Side-chain choices for a minibinder against a CopG domain protein

The site on this target, a ribbon-helix-helix CopG domain-containing protein from Alphaproteobacteria, posed a problem of mixed chemistry. Its long helical surface interspersed aromatic and aliphatic side chains with charged and polar ones, so a binder had to cover greasy patches while leaving polar groups a partner or access to water.

Target sequence: MGKPRVNIRISTKLYAQLCEAADKPGVTKTAIVEDALRAWFDPEARSVLEERLLARMDAFDQHQADMEKDLAYTYATLSHFVYYWLTRTEPIPEGERDIAHALGQRRLEYFNEQVSSKMSAAPEPAA

The starting binder, 89 residues with two long helices, had this sequence: GEEEYRRLERKLDALRAEFRALQAQTQALAKQLIEDLDEVLRSGSDEAQFAFLITAIVLINVQIKSIKTFGKIFKTLMKINKTIREMQQ

Modelled complex:
């Protein structure tokens, strides 16, 4: 059982467009016509894809809002700590600057190791 | 075509799952950060301050990873949009 044949006349302009589109590798006039007829008889399939994309974009906007909120919270909490720290810190005593810097460098190295350790031991996702 | 669309949708689903996991990490670390701050304010100890700063930097790093994953989601959505438009031609 082969494909049935349909004889129709179409405008010269549409025929030229069909020929041009079918001039691409792997594209036939039959395929273009069949795709157009499928779209005509089942516009819901195309609408489903478009609706799904819109839903994905809405979810994307929510992700952005969530990230902005989380960043603002992190910044505020850190700012509160910085204010506390500034009210409590004292200047390095005169004559102790080189010693303080050496100790600070060692403590910073240890600090960075602790951060790396916690980043490698990622927590389980929330249940 | 249809194959590319399905591939991109699977990639998007994986990226969204990763993003949700990062959100869960962020929420857990944010709770810990507040607890650490409370301990700093209560005790004023160097140990408490060190713990707070470690938690803060870890949280910031997780949030940076979230931003990178968010960017990958955006790029994938743009490719999906292009693929849908090509399927409509």
């Amino acid at each position: 059982m082969g494909k049935p044949r349909v004889n129709i006349r179409i405008s010269t302009k549409l025929y030229a467009q069909l020929c041009e589109a079918a001039d691409k590798p792997g594209v036939t006039k039959t395929a273009i016509v069949e795709d157009a007829l499928r779209a005509w008889f089942d516009p819901e399939a195309r609408s489903v894809l478009e609706e799904r994309l819109l839903a994905r974009m809405d979810a994307f906007d929510q992700h952005q809002a969530d990230m902005e909120k989380d960043l603002a919270y992190t910044y505020a909490t850190l700012s509160h700590f910085v204010y506390y720290w500034l009210t409590r810190t004292e200047p390095i005593p005169e004559g102790e600057r080189d010693i303080a810097h050496a100790l600070g460098q060692r403590r910073l190295e240890y600090f960075n190791e602790q951060v790396s350790s916690k980043m490698s031991a990622a927590p389980e996702p929330a249940a | 075509g249809e194959e590319e669309y399905r591939r991109l949708e699977r990639k998007l689903d994986a990226l969204r799952a990763e993003f949700r996991a990062l959100q869960a990490q962020t929420q857990a670390l944010a709770k810990q950060l507040i607890e650490d701050l409370d301990e700093v304010l209560r005790s004023g100890s160097d140990e408490a301050q060190f713990a707070f700063l470690i938690t803060a930097i870890v949280l910031i790093n997780v949030q940076i990873k979230s931003i990178k994953t968010f960017g990958k989601i955006f790029k994938t959505l743009m490719k999906i949009n292009k693929t849908i438009r090509e399927m409509q031609q």

All structures and binding effects here are computed predictions that only experiments could confirm. Each trial made substitutions in the incumbent, the best design so far, and was compared with it.

1. Against the target, the F52Y form was predicted to perform worse than the incumbent. On binder helix 2, Phe52 had nestled against target Thr77, Leu78 and Phe81. The variant could not be placed reliably, but a hydroxyl plausibly suited this largely nonpolar patch poorly.

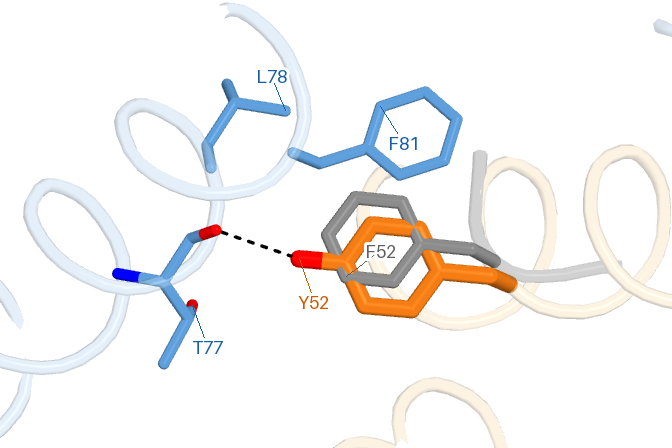
F52Y, with the old side chain gray, the new one orange, and target Thr77, Leu78 and Phe81 blue. Each close-up shows one of several predicted models, with close polar atoms joined by dashes; the text counts only contacts that most of the models share.

2. Modelling of L59N, on helix 2, indicated impaired binding. Binder Leu59 had rested on target Thr74, and the variant had no dependable bound arrangement. Burying an amide costs its hydrogen bonds to water, which may have made asparagine a poor replacement.

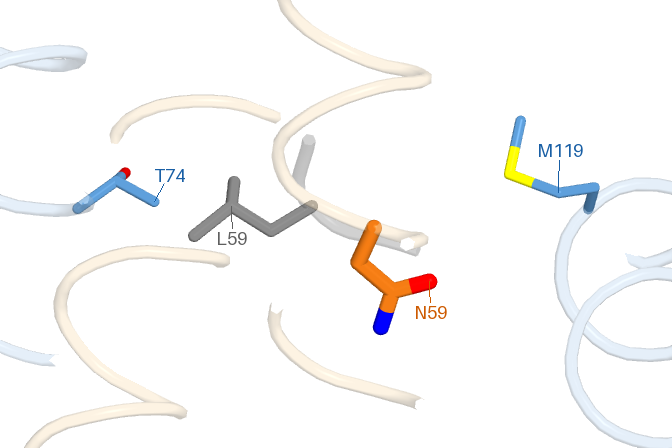
L59N laid onto the earlier design's pose, beside target Thr74 and Met119.

3. For F52W, the predicted binding verdict was unfavorable. Whether tryptophan kept the contacts with target Thr77, Leu78 and Phe81 was unclear, because the complex was uncertain. With both larger aromatics faring worse, the space probably suited phenylalanine's size.

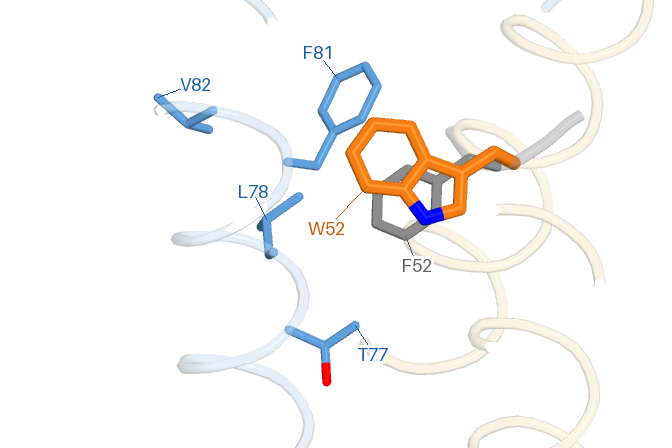
F52W overlaid on the earlier pose, with target Thr77, Leu78, Phe81 and Val82.

4. The V62F form was predicted to perform on a par with the incumbent and was not kept. On helix 2, Val62 had touched target Met119, and phenylalanine also reached Ala122. Binder Gln23 lost its hydrogen bond to target Asp66, perhaps offsetting the extra packing.

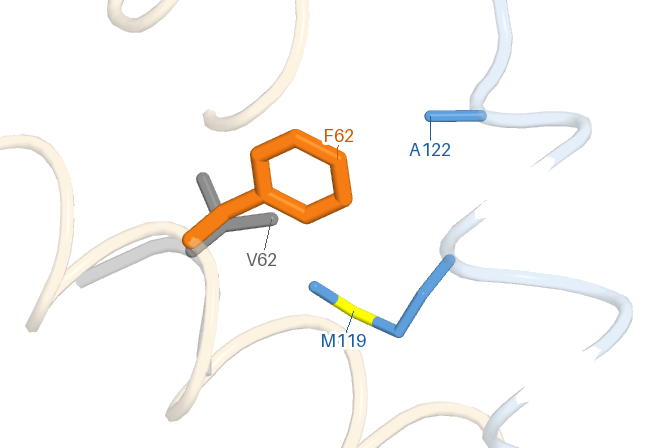
V62F beside target Met119 and Ala122.

5. The model reported impaired binding for L59K with M78L, both on helix 2. Binder Leu59 had lain against target Thr74, while Met78 only grazed target Met57. No trustworthy complex emerged. As with asparagine, polarity at position 59 was a reasonable suspect, though M78L was never tested alone.

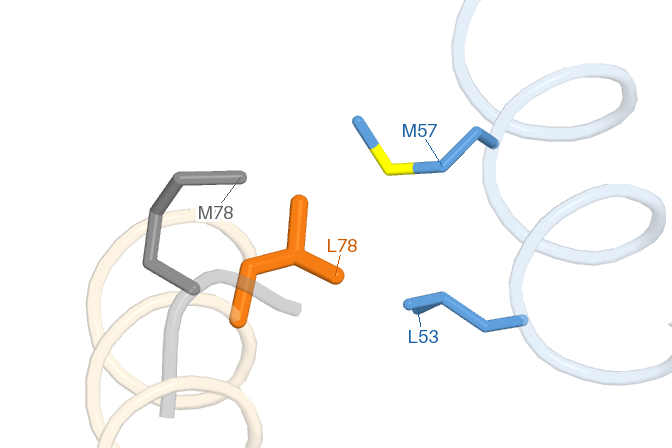
M78L superimposed on the earlier pose, near target Leu53 and Met57.

6. For Y5A with Q63F, the computed verdict was unfavorable. Tyr5, on helix 1, had covered target Leu49. Gln63, on helix 2, had touched target Leu71 and hydrogen-bonded to Thr74 and the Asp70 backbone. The variant's placement was uncertain, but alanine offers little surface and a phenyl ring cannot replace those bonds, so either change could have hurt.

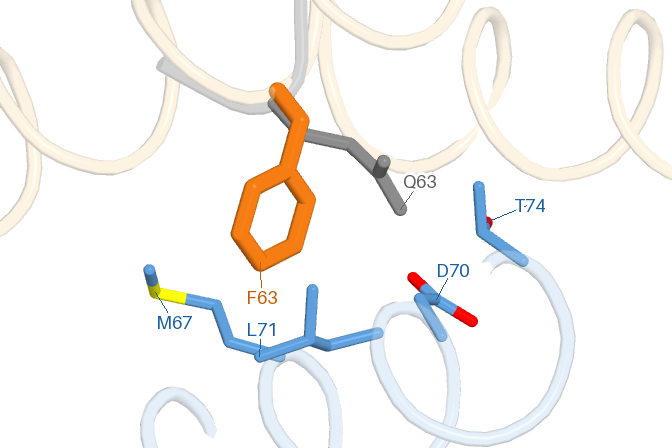
Q63F among target Met67, Asp70, Leu71 and Thr74.

7. The form carrying A30W and I54H was predicted to bind worse than the incumbent. Ala30, on helix 1, had lacked a steady partner, whereas Ile54, on helix 2, had met target Phe111, Gln114, Val115 and Lys118. Without a reliable complex, tryptophan's bulk and histidine's polarity both remained possible causes.

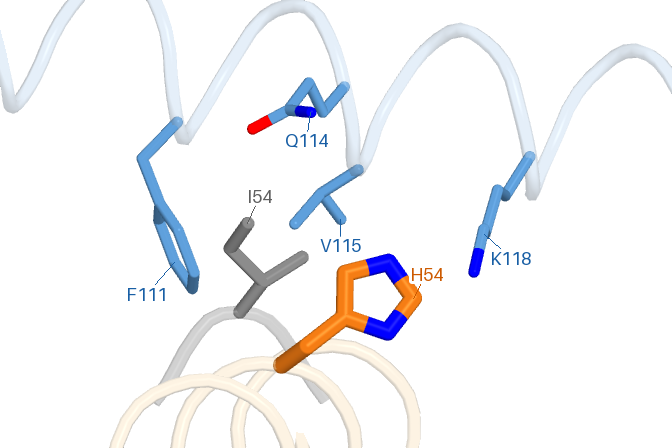
I54H with target Phe111, Gln114, Val115 and Lys118.

8. Modelling of F70S indicated greatly improved binding, and this variant became the incumbent. On helix 2, Phe70 had pressed against target Phe60, His63, Gln64 and Met67. Serine kept the Met67 contact and hydrogen-bonded to Gln64. Elsewhere, binder Gln27 gained a hydrogen bond to target Asp70 and binder Lys65 reached target Met119, while binder Gln23 lost its bond to Asp66. The ring may have crowded a partly polar spot, where a small hydroxyl let the helices settle better.

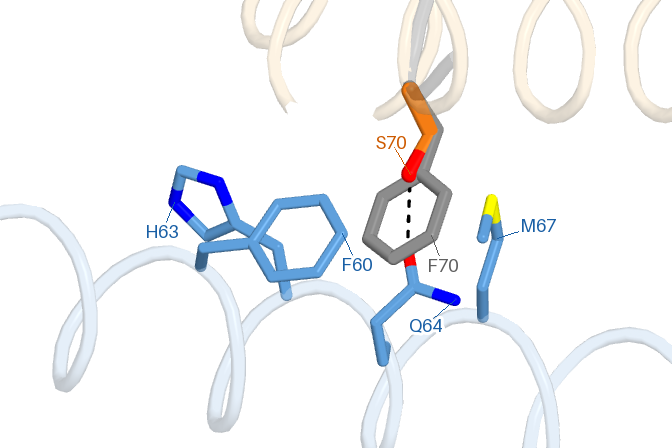
F70S facing target Phe60, His63, Gln64 and Met67.

9. For Q49I, the predicted verdict was unfavorable. Early in helix 2, Gln49 had lain against target Phe81 and Tyr84. Isoleucine kept Phe81 but exchanged Tyr84 for Trp85, and binder Phe50 gained contact with target Gln114. Even among aromatics, glutamine's longer shape may have mattered more than added hydrophobicity.

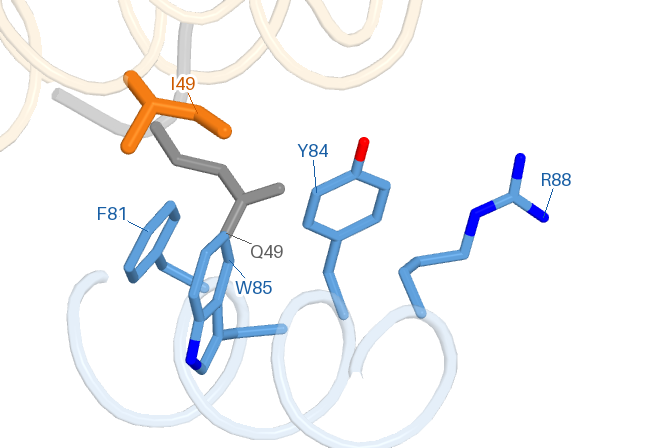
Q49I near target Phe81, Tyr84, Trp85 and Arg88.

10. The R16E and N81R form was predicted to outperform the incumbent, and both substitutions were carried forward. On helix 1, Arg16 had held a positive charge close to target Arg56, and glutamate made a salt bridge there instead. On helix 2, Arg81 touched target Leu53 as asparagine had, while binder Met78 lost contact with target Met57. Turning repulsion into attraction was the likeliest explanation, although neither substitution was isolated.

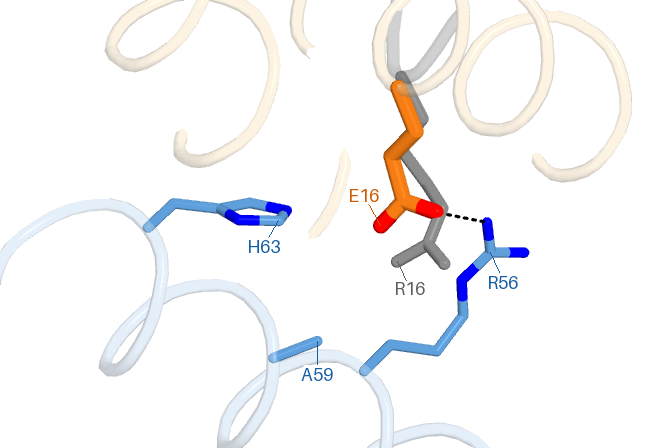
R16E beside target Arg56, Ala59 and His63.

11. The model reported improved binding for I34G with F50M, and both entered the incumbent. On helix 1, Ile34 had contacted target Tyr73 and Thr77. Glycine merely brushed Tyr73, but binder Ala30 gained a backbone hydrogen bond to that tyrosine, and binder Leu37 reached Thr77. On helix 2, Met50 retained phenylalanine's contacts with target Tyr110 and Phe111 and added Arg107. Extra room for Tyr73, methionine's flexible reach, or both may have helped.

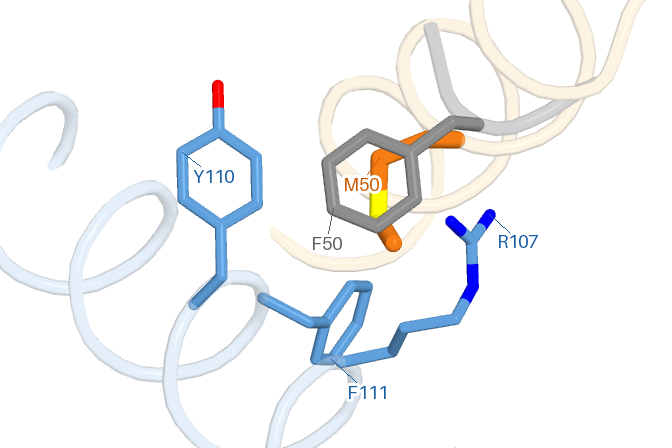
F50M with target Arg107, Tyr110 and Phe111.

12. For I54V with L77H, both on helix 2, the computed verdict was unfavorable. Val54 kept isoleucine's partners and added target Val115. His77 retained target Met57 and Phe60 but traded Arg56 for Leu53. Binder Phe74 lost Phe60 as Ser70 gained it, and binder Ile84 reached target Glu50. These exchanges gave no clear explanation, though polar histidine may have suited its greasy neighbours less than leucine did.

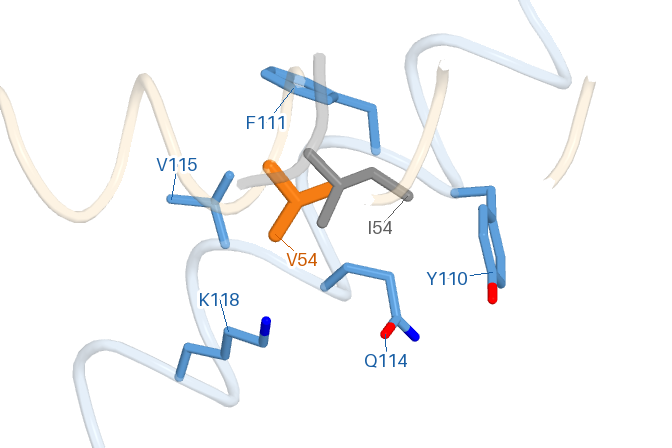
I54V among target Tyr110, Phe111, Gln114, Val115 and Lys118.

13. Against the target, the M50L and Q88M form was predicted to fall short of the incumbent. Leu50 held target Tyr110 and Phe111 but lost Arg107. Near the binder's C terminus, Met88 settled on target Arg46, where glutamine had only skimmed Arg46 and Glu50. Binder Ile54 also gained target Val115. Leucine's shorter reach may have outweighed these additions, though Q88M could have contributed.

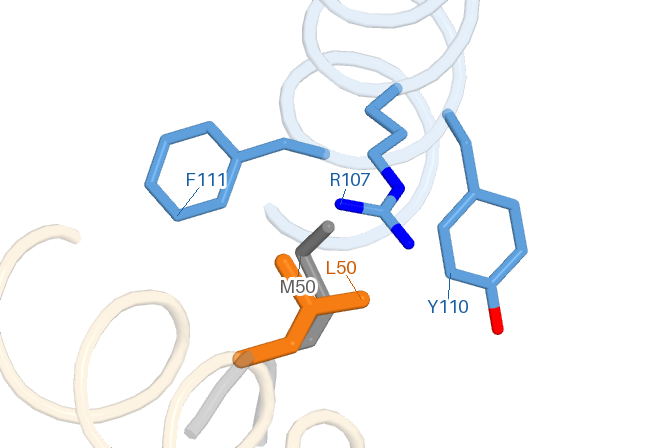
M50L beside target Arg107, Tyr110 and Phe111.

14. Modelling of E18Y with M87I indicated essentially unaltered binding, so the incumbent stayed. On helix 1, Glu18 had touched target Pro125, and tyrosine spread to Pro123 and Glu124 too. On helix 2, Ile87 lost methionine's faint contact with target Leu49, while binder Lys72 gained a salt bridge to Glu124. Contacts with this possibly mobile terminal loop may have been worth little.

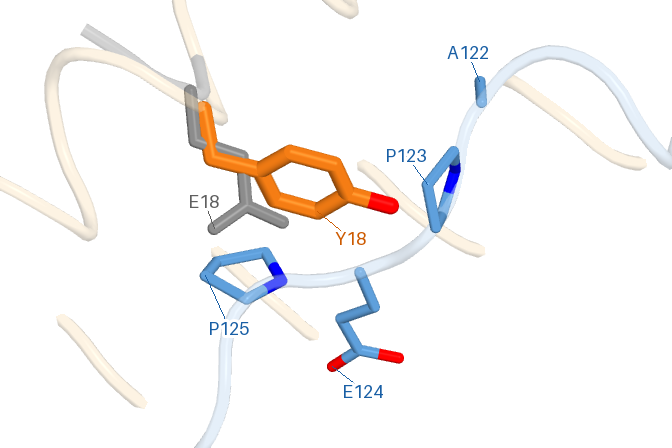
E18Y along target Ala122, Pro123, Glu124 and Pro125.

15. For V58Q with V62M, both on helix 2, the predicted verdict was unfavorable. Gln58 kept target Lys118 and Met119 but lost Val115, and Met62 only grazed Met119, where valine had packed. Binder Ile54 picked up Val115, while Met50 lost target Arg107. Poorer nonpolar coverage was a plausible cause, with the blame unresolved between the two substitutions.

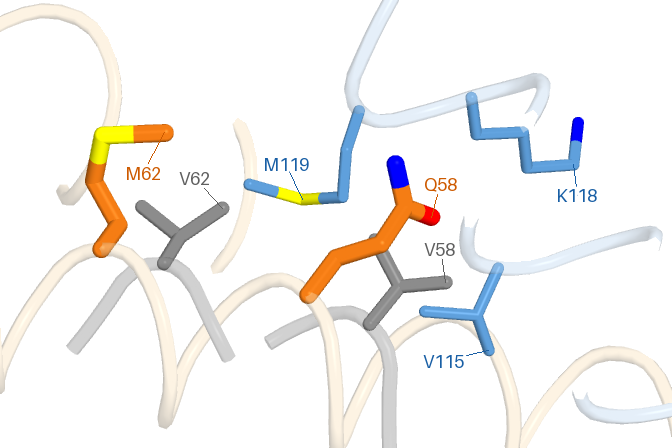
V58Q and V62M facing target Val115, Lys118 and Met119.

16. The G44M and M50V form was predicted to perform worse than the incumbent. In the binder's loop, Gly44 had scarcely met target Tyr84, and methionine lay against Arg88. Val50 lost target Arg107 and Tyr110 and hardly reached Phe111. Binder Ala24 and Leu29 gained target Pro125 and Pro123, respectively. The result again suggested that position 50 needed length, although G44M was a confounding change.

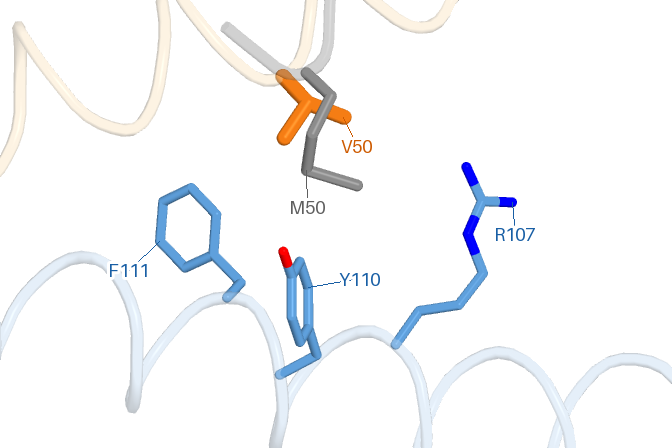
M50V near target Arg107, Tyr110 and Phe111.

17. The model reported impaired binding for T26Y with I54L. On helix 1, Tyr26 kept threonine's contact with target Asp70 and hydrogen-bonded to its backbone, while Leu54 added target Val115 to isoleucine's partners. However, binder Gln27 lost its bond to Asp70, and binder Leu37 and Met50 lost target Thr77 and Arg107, respectively. Either substitution may have bought local contact at the expense of the wider fit.

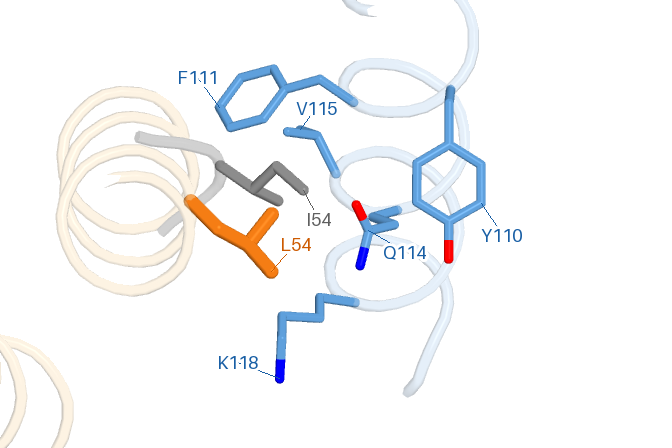
I54L with target Tyr110, Phe111, Gln114, Val115 and Lys118.

The best design overall came from trial 11 and carried R16E, I34G, F50M, F70S and N81R. It was predicted to bind far better than the start, with a confidently modelled interface.

Final sequence: GEEEYRRLERKLDALEAEFRALQAQTQALAKQLGEDLDEVLRSGSDEAQMAFLITAIVLINVQIKSIKTSGKIFKTLMKIRKTIREMQQ

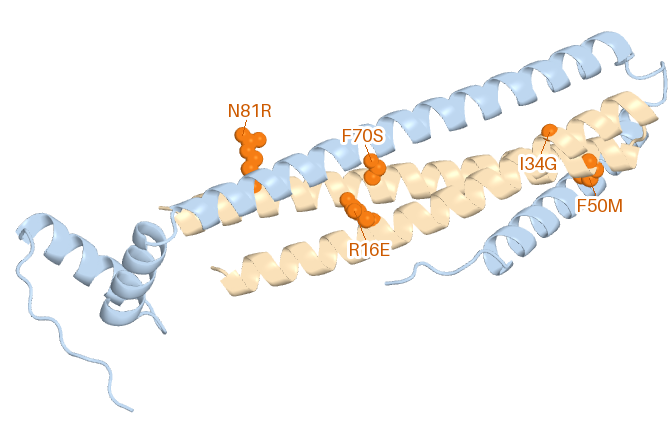
The final complex, with the target pale blue, the binder pale orange and side chains differing from the start as orange spheres.

For this target, the predictions favored a long nonpolar face. Binder Leu37, Phe52 and Leu53 gathered around target Phe81, while binder Ile54, Ile57 and Val58 covered the stretch from target Phe111 to Met119. Binder Leu59 met target Thr74, and binder Leu77 met target Met57 and Phe60. Single substitutions argued against a larger aromatic at position 52, asparagine at 59 and isoleucine in place of Gln49. Paired ones suggested keeping positions 54, 58 and 77 aliphatic and a long, flexible methionine at 50.

The predictions also favored matching the polar interruptions: acidic binder residues at 9, 13 and 16 around target Arg56, glutamine at 63 for target Asp70 and Thr74, and, most clearly, a small serine at 70 beside target Gln64. Glycine at binder position 34 was favored only in company with F50M. The features to avoid were a bulky ring at binder position 70 and, probably, positive charge facing target Arg56.